The target is a BadM/Rrf2 family transcriptional regulator from Verrucomicrobiota.

Target sequence: MKLSVKSDYATRAILSLARRHGNREVCRVEEIARENGVPPNYLVQILIELKSADIVRSVRGKAGGYQLARSPAEITFGDVLRCVHGALFDSPALIDDACPVQLRECWKRLRCAVESEASDINFQQLVEAGADPARMFYI

Starting minibinder: MSYAELIEEMKEYFDKNDAEFWEDFMDMYGGIEDPEDLAFALFAYMEQEAPEYAEYFKENYPEFYEEYKREFQ

Every structure here is computed, so each effect on binding is a prediction rather than a measurement.

## Variant 1

The binder's third helix takes lysine in place of Ala41 and glycine in place of Gln48. The starting design has no reliable placement on the target, so its contacts are unknown. Does this pair do anything to binding?

Prediction: Yes, it weakens predicted binding. The variant cannot be placed reliably either, and the start remains the working design.

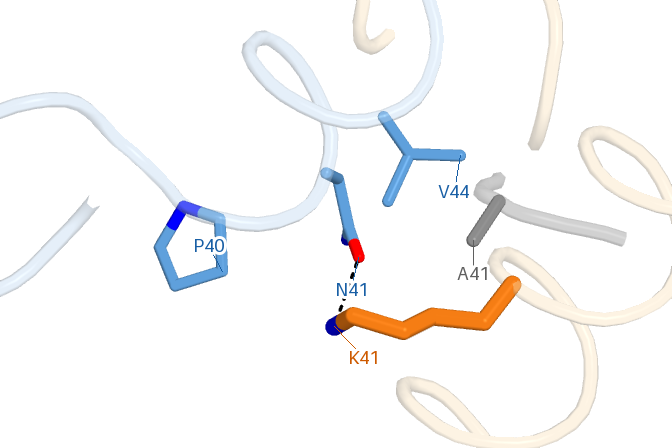
Lysine in place of Ala41, with the old side chain gray, the new one orange, and target Pro40, Asn41 and Val44 blue. Here and below, any dashes link polar atoms that lie close in one sampled model; only those that persist from model to model count as bonds in the text.

## Variant 2

How do threonine in place of binder Asp27, in the second helix, and glutamine in place of Glu49, in the third, alter recognition of the target?

Prediction: Modelled recognition worsens, and the pair is dropped. No dependable contacts are available to explain why.

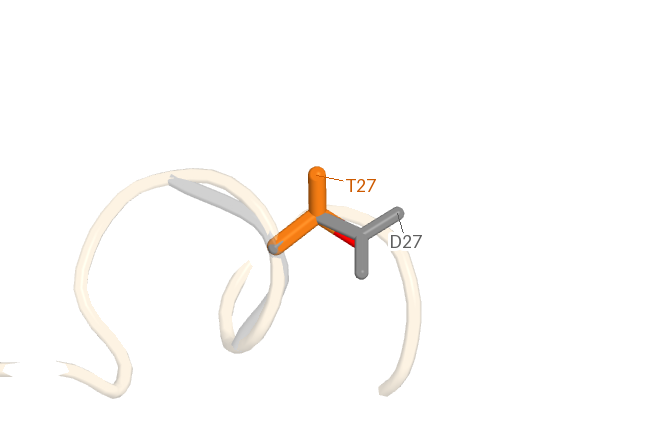
Threonine in place of Asp27, with the old binder laid onto the new pose and no target residue near enough to draw.

## Variant 3

With leucine in place of Asp37 and methionine in place of Ala44, both in its third helix, does the binder become less sticky toward the target?

Prediction: Yes, it is expected to be less sticky. The added hydrophobic surface yields no settled pose, and neither replacement is kept.

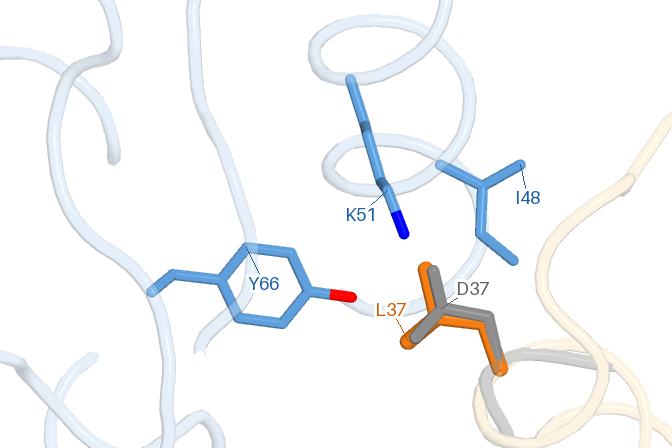
Leucine in place of Asp37, with the old binder laid onto the new pose and target Ile48, Lys51 and Tyr66 drawn.

## Variant 4

Do glutamine in place of binder Met28, in the second helix, and glutamate in place of Gln48 reduce affinity?

Prediction: Yes, predicted affinity decreases. The binder's position is still too uncertain to suggest a cause, and the working design stands.

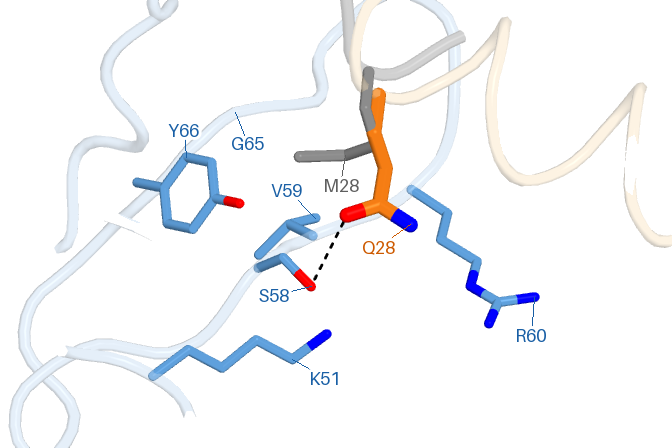
Glutamine in place of Met28, with target residues including Arg60, Gly65 and Tyr66.

## Variant 5

The binder's third helix takes glutamine in place of Asp37 and valine in place of Tyr45. Is this likely to hurt the interaction?

Prediction: No, it is predicted to help greatly, and this becomes the working design. The binder now has a credible pose. Its Gln37 rests against target Pro40 and Asn41, hydrogen bonding to the latter's backbone and side chain, while its Val45 only grazes target Val44 and Ile48. A longer, neutral amide and the removal of a bulky ring may both help, but this variant cannot separate them.

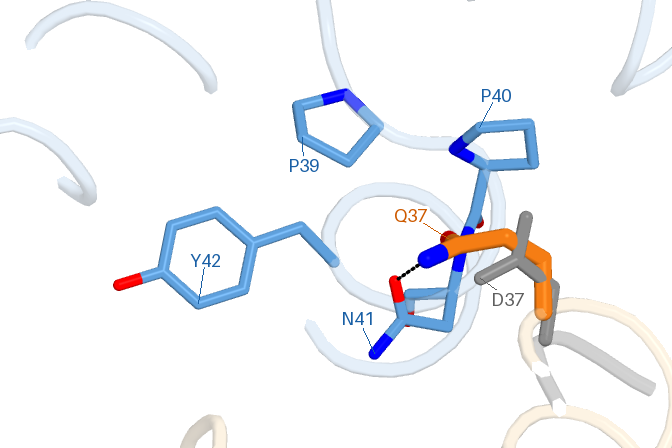
Glutamine in place of Asp37, with target Pro39, Pro40, Asn41 and Tyr42.

## Variant 6

Binder Gln37 lies against target Pro40 and hydrogen bonds to Asn41. Does threonine in its place make any difference to binding?

Prediction: Yes, computed binding is much weaker, so glutamine stays. The pose becomes unreliable again. Threonine is polar too, but it is short and branched, and probably cannot reach across the same surface.

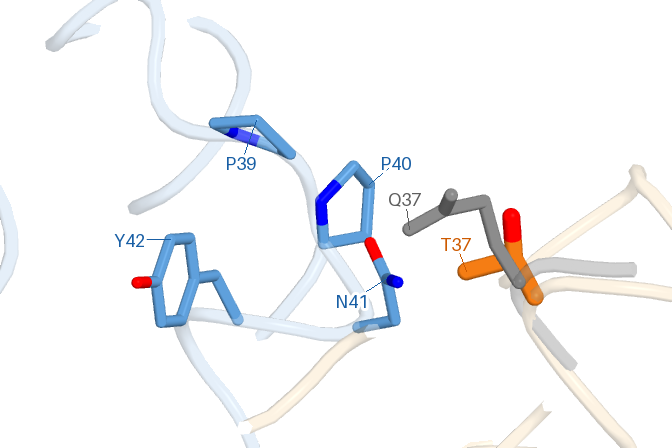
Threonine in place of Gln37, with target Pro39, Pro40, Asn41 and Tyr42.

## Variant 7

Binder Met28 covers target Gly64, Gly65 and Tyr66, while binder Gln48 touches target Ile48 and hydrogen bonds to Ser52. How do serine in place of Met28 and leucine in place of Gln48 alter recognition?

Prediction: Modelled recognition worsens sharply, and both are discarded. No trustworthy pose remains. Serine lacks methionine's long nonpolar surface, and leucine's side chain cannot hydrogen bond, so either could be responsible.

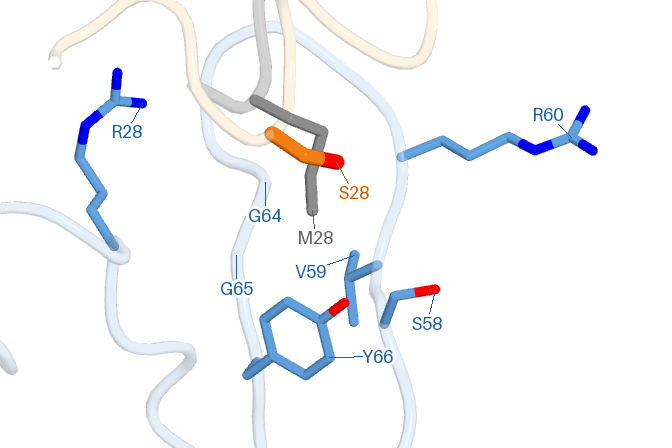
Serine in place of Met28, with target residues including Gly64, Gly65 and Tyr66.

## Variant 8

Binder Asp27 lies against target Gly61 and Lys62, forms a salt bridge with that lysine, and hydrogen bonds through its backbone to target Arg28. Ile32, in a binder loop, touches target Pro40. With alanine in place of Asp27 and methionine in place of Ile32, is the binder less sticky?

Prediction: Yes, it is predicted to be far less sticky, and the working design is unchanged. The variant cannot be placed with confidence. The cause may be the missing negative charge, a poorer fit of flexible methionine against the proline, or both.

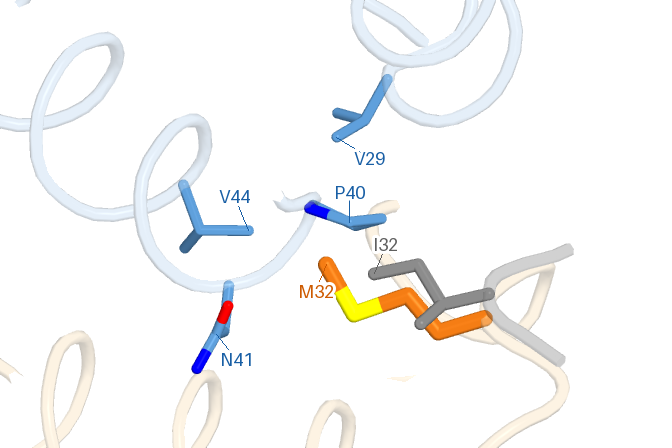
Methionine in place of Ile32, with target Val29, Pro40, Asn41 and Val44.

## Variant 9

Binder Ala44 touches target Gln45, and binder Gln48 meets target Ile48 and Ser52. Do leucine in place of Ala44 and aspartate in place of Gln48 reduce affinity?

Prediction: No, computed affinity increases, and both join the working design. Leucine reaches target Val44 as well as Gln45. Aspartate keeps the contact with target Ile48 and trades the Ser52 hydrogen bond for a salt bridge with Lys51. Binder Gln37 loses its hydrogen bonds to target Asn41, but the added packing and charge pairing together seem to outweigh that.

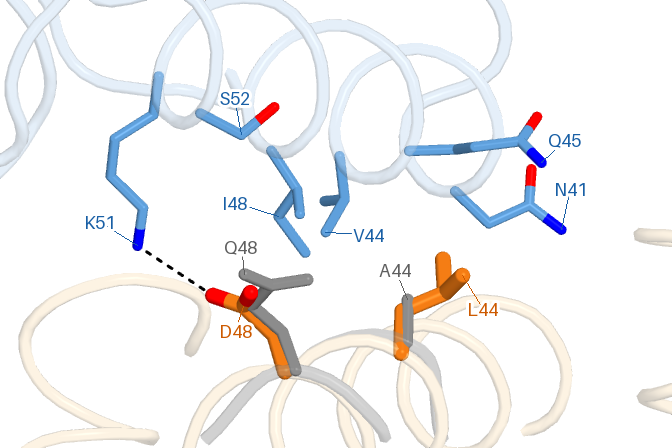
Leucine in place of Ala44 and aspartate in place of Gln48, with target residues including Val44, Gln45, Ile48 and Lys51.

## Variant 10

Tyr29, in the binder's second helix, nestles against target Val29, Val44 and Tyr66 and hydrogen bonds to the last. Is arginine in its place likely to hurt the interaction?

Prediction: Yes, it is expected to hurt badly, so tyrosine is retained. The binder loses its well-defined placement. A flexible, charged side chain is probably a poor substitute for an aromatic ring on this largely nonpolar patch.

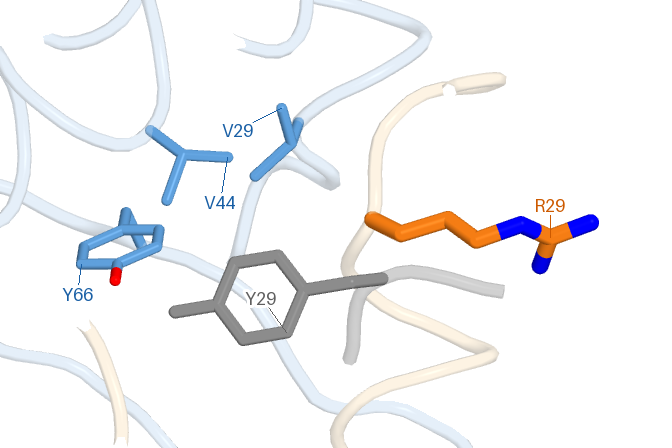
Arginine in place of Tyr29, with target Val29, Val44 and Tyr66.

## Variant 11

Phe40, in the binder's third helix, only brushes target Asn41. Does histidine in its place affect binding at all?

Prediction: Yes, it strengthens predicted binding and enters the working design. Histidine hydrogen bonds to target Asn41. Its ring nitrogens offer that amide a polar partner, which phenylalanine cannot, and this plausibly explains the gain.

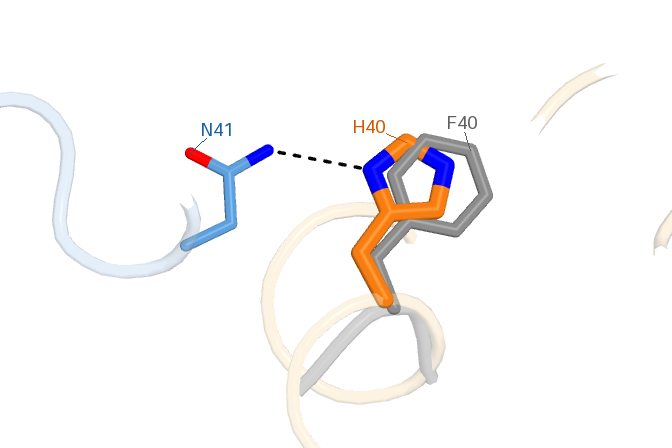
Histidine in place of Phe40, with target Asn41.

## Variant 12

Binder Ile32 touches target Pro40, and binder Leu44 rests on target Val44 and Gln45. How does recognition change with valine in place of Ile32 and asparagine in place of Leu44?

Prediction: Modelled recognition is much worse, and neither is carried forward. Valine still touches target Pro40. Asparagine keeps target Gln45 and hydrogen bonds to the backbone of Asn41, against which binder His40 now also settles, but it loses target Val44. That nonpolar contact may be worth more than the new ones, though the smaller valine could share the blame.

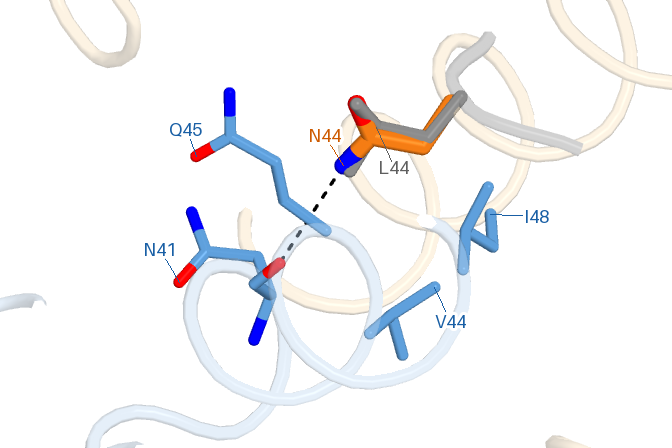
Asparagine in place of Leu44, with target Asn41, Val44, Gln45 and Ile48.

## Variant 13

Binder Met28 spans target Gly64, Gly65 and Tyr66. With glutamine in its place, this time alone, does the binder become less sticky?

Prediction: Yes, it is computed to be less sticky, so methionine stays. Of those three target residues, glutamine touches only Gly64. Binder Asp27 loses its salt bridge to target Lys62, while binder Glu49 gains one to target Arg60. The two side chains are similar in length, which suggests that methionine's nonpolar character suits this surface.

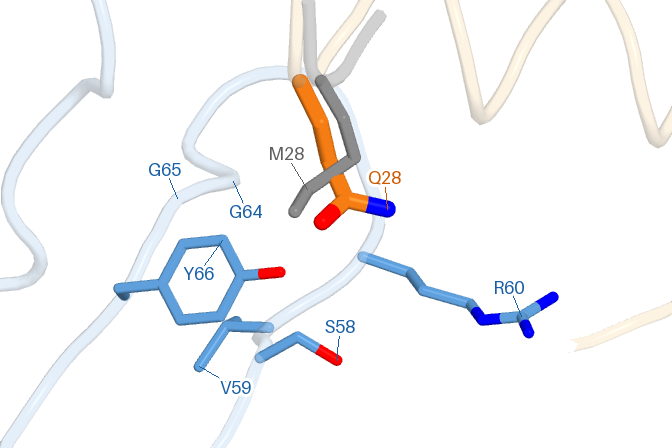
Glutamine in place of Met28, with target residues including Arg60, Gly64, Gly65 and Tyr66.

## Variant 14

Binder Gln37 contacts target Pro40 and Asn41, and binder Leu44 contacts target Val44 and Gln45. Do leucine in place of Gln37 and tyrosine in place of Leu44 lower affinity?

Prediction: Yes, predicted affinity falls steeply, and the pair is set aside. There is no reliable pose to interpret. Leucine may be ill suited beside a polar asparagine, or tyrosine too bulky for its space.

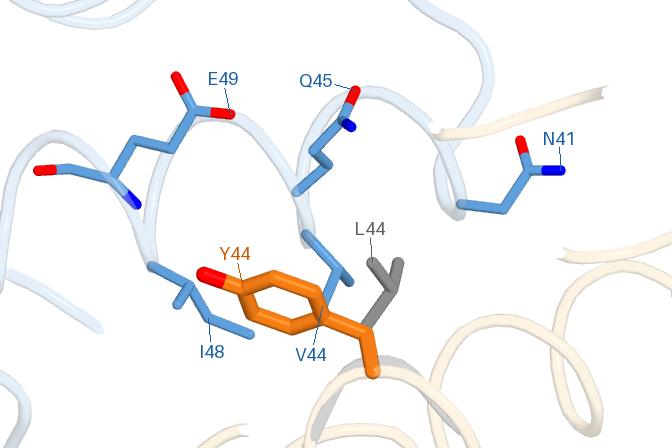
Tyrosine in place of Leu44, with the variant laid onto the earlier design's pose and target residues including Val44, Gln45 and Ile48.

## Variant 15

Binder Tyr29 engages target Val29, Val44 and Tyr66, and binder Ala41 touches the same Val44. Are alanine in place of Tyr29 and threonine in place of Ala41 likely to harm the interaction?

Prediction: Yes, the predicted harm is large, and the working design stands. Threonine keeps the contact with target Val44, but the new alanine merely skims target Glu30. Binder Asp27 also loses its salt bridge, and binder Met28 and Gln37 lose contact with target Gly64 and Pro40, respectively. Given the result with arginine alone, the missing ring is the likelier cause, though threonine is not cleared.

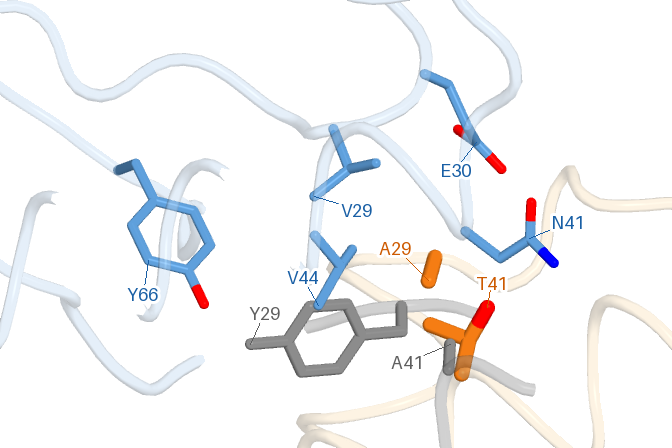
Alanine in place of Tyr29 and threonine in place of Ala41, with target Val29, Glu30, Asn41, Val44 and Tyr66.

## Variant 16

Binder His40 hydrogen bonds to target Asn41. Does glutamate in its place do anything to binding?

Prediction: Not really, as predicted binding is about the same, and histidine is kept. Glutamate also hydrogen bonds to target Asn41, suggesting that this bond matters more than a ring or a particular charge.

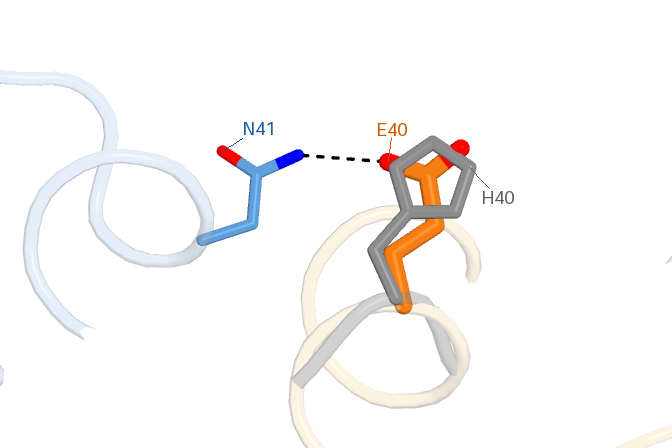
Glutamate in place of His40, with target Asn41.

## Variant 17

Binder Val45 makes only glancing contact with target Val44 and Ile48. How does tyrosine in its place, restoring the starting residue, alter recognition?

Prediction: Modelled recognition worsens, so valine remains. Tyrosine just brushes target Ile48 and Arg60, and binder Glu49 gains a salt bridge to that arginine. These contacts do not explain the loss, but the result suggests that valine contributes to the gain in variant 5.

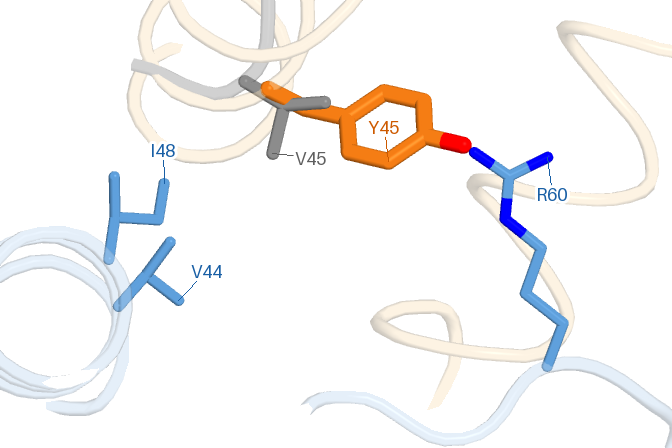
Tyrosine in place of Val45, with target Val44, Ile48 and Arg60.

## What the predictions favor

The best design overall is variant 11, which differs from the start in carrying Gln37, His40, Leu44, Val45 and Asp48. Its interface is modelled with confidence, and its predicted binding is far better than that of the start.

Final sequence: MSYAELIEEMKEYFDKNDAEFWEDFMDMYGGIEDPEQLAHALFLVMEDEAPEYAEYFKENYPEFYEEYKREFQ

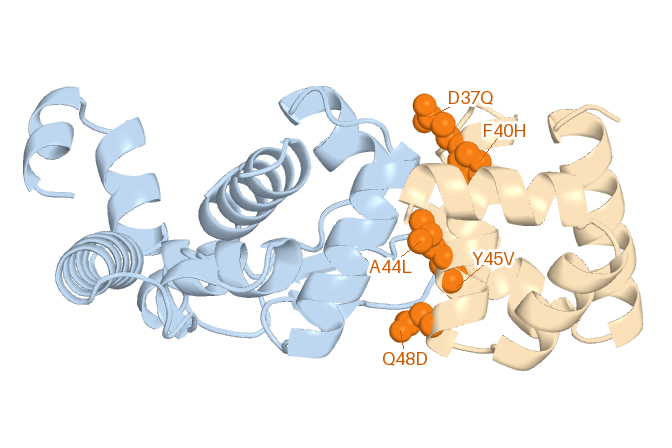
The final complex, with the target pale blue, the binder pale orange and the side chains that differ from the start as orange spheres.

In the binder's second helix, the predictions favor tyrosine at 29 against target Val29, Val44 and Tyr66, and a long nonpolar methionine at 28 over target Gly64 to Tyr66. In the third helix, they favor glutamine at 37 beside target Pro40 and Asn41, a hydrogen-bonding histidine or glutamate at 40, and compact valine at 45. Single replacements support each of these choices. Leucine at 44, on target Val44, and aspartate at 48, opposite target Lys51, are supported only as a pair.

Around this center, the model matches acidic binder residues with basic target ones: Asp24 with Arg60, Asp27 with Lys62, and Glu49 with Lys51. Binder Ile32 and Ala41 add nonpolar contact, as does Phe72 against target Asn41, Tyr42 and Gln45, though none of these six is varied alone.

The predictions argue against giving up the binder's ring at 29, making 28 polar, shortening 37 to threonine, or returning to phenylalanine at 40 or tyrosine at 45. They also suggest that an extra hydrogen bond or salt bridge does not make up for lost packing on the target's nonpolar patch.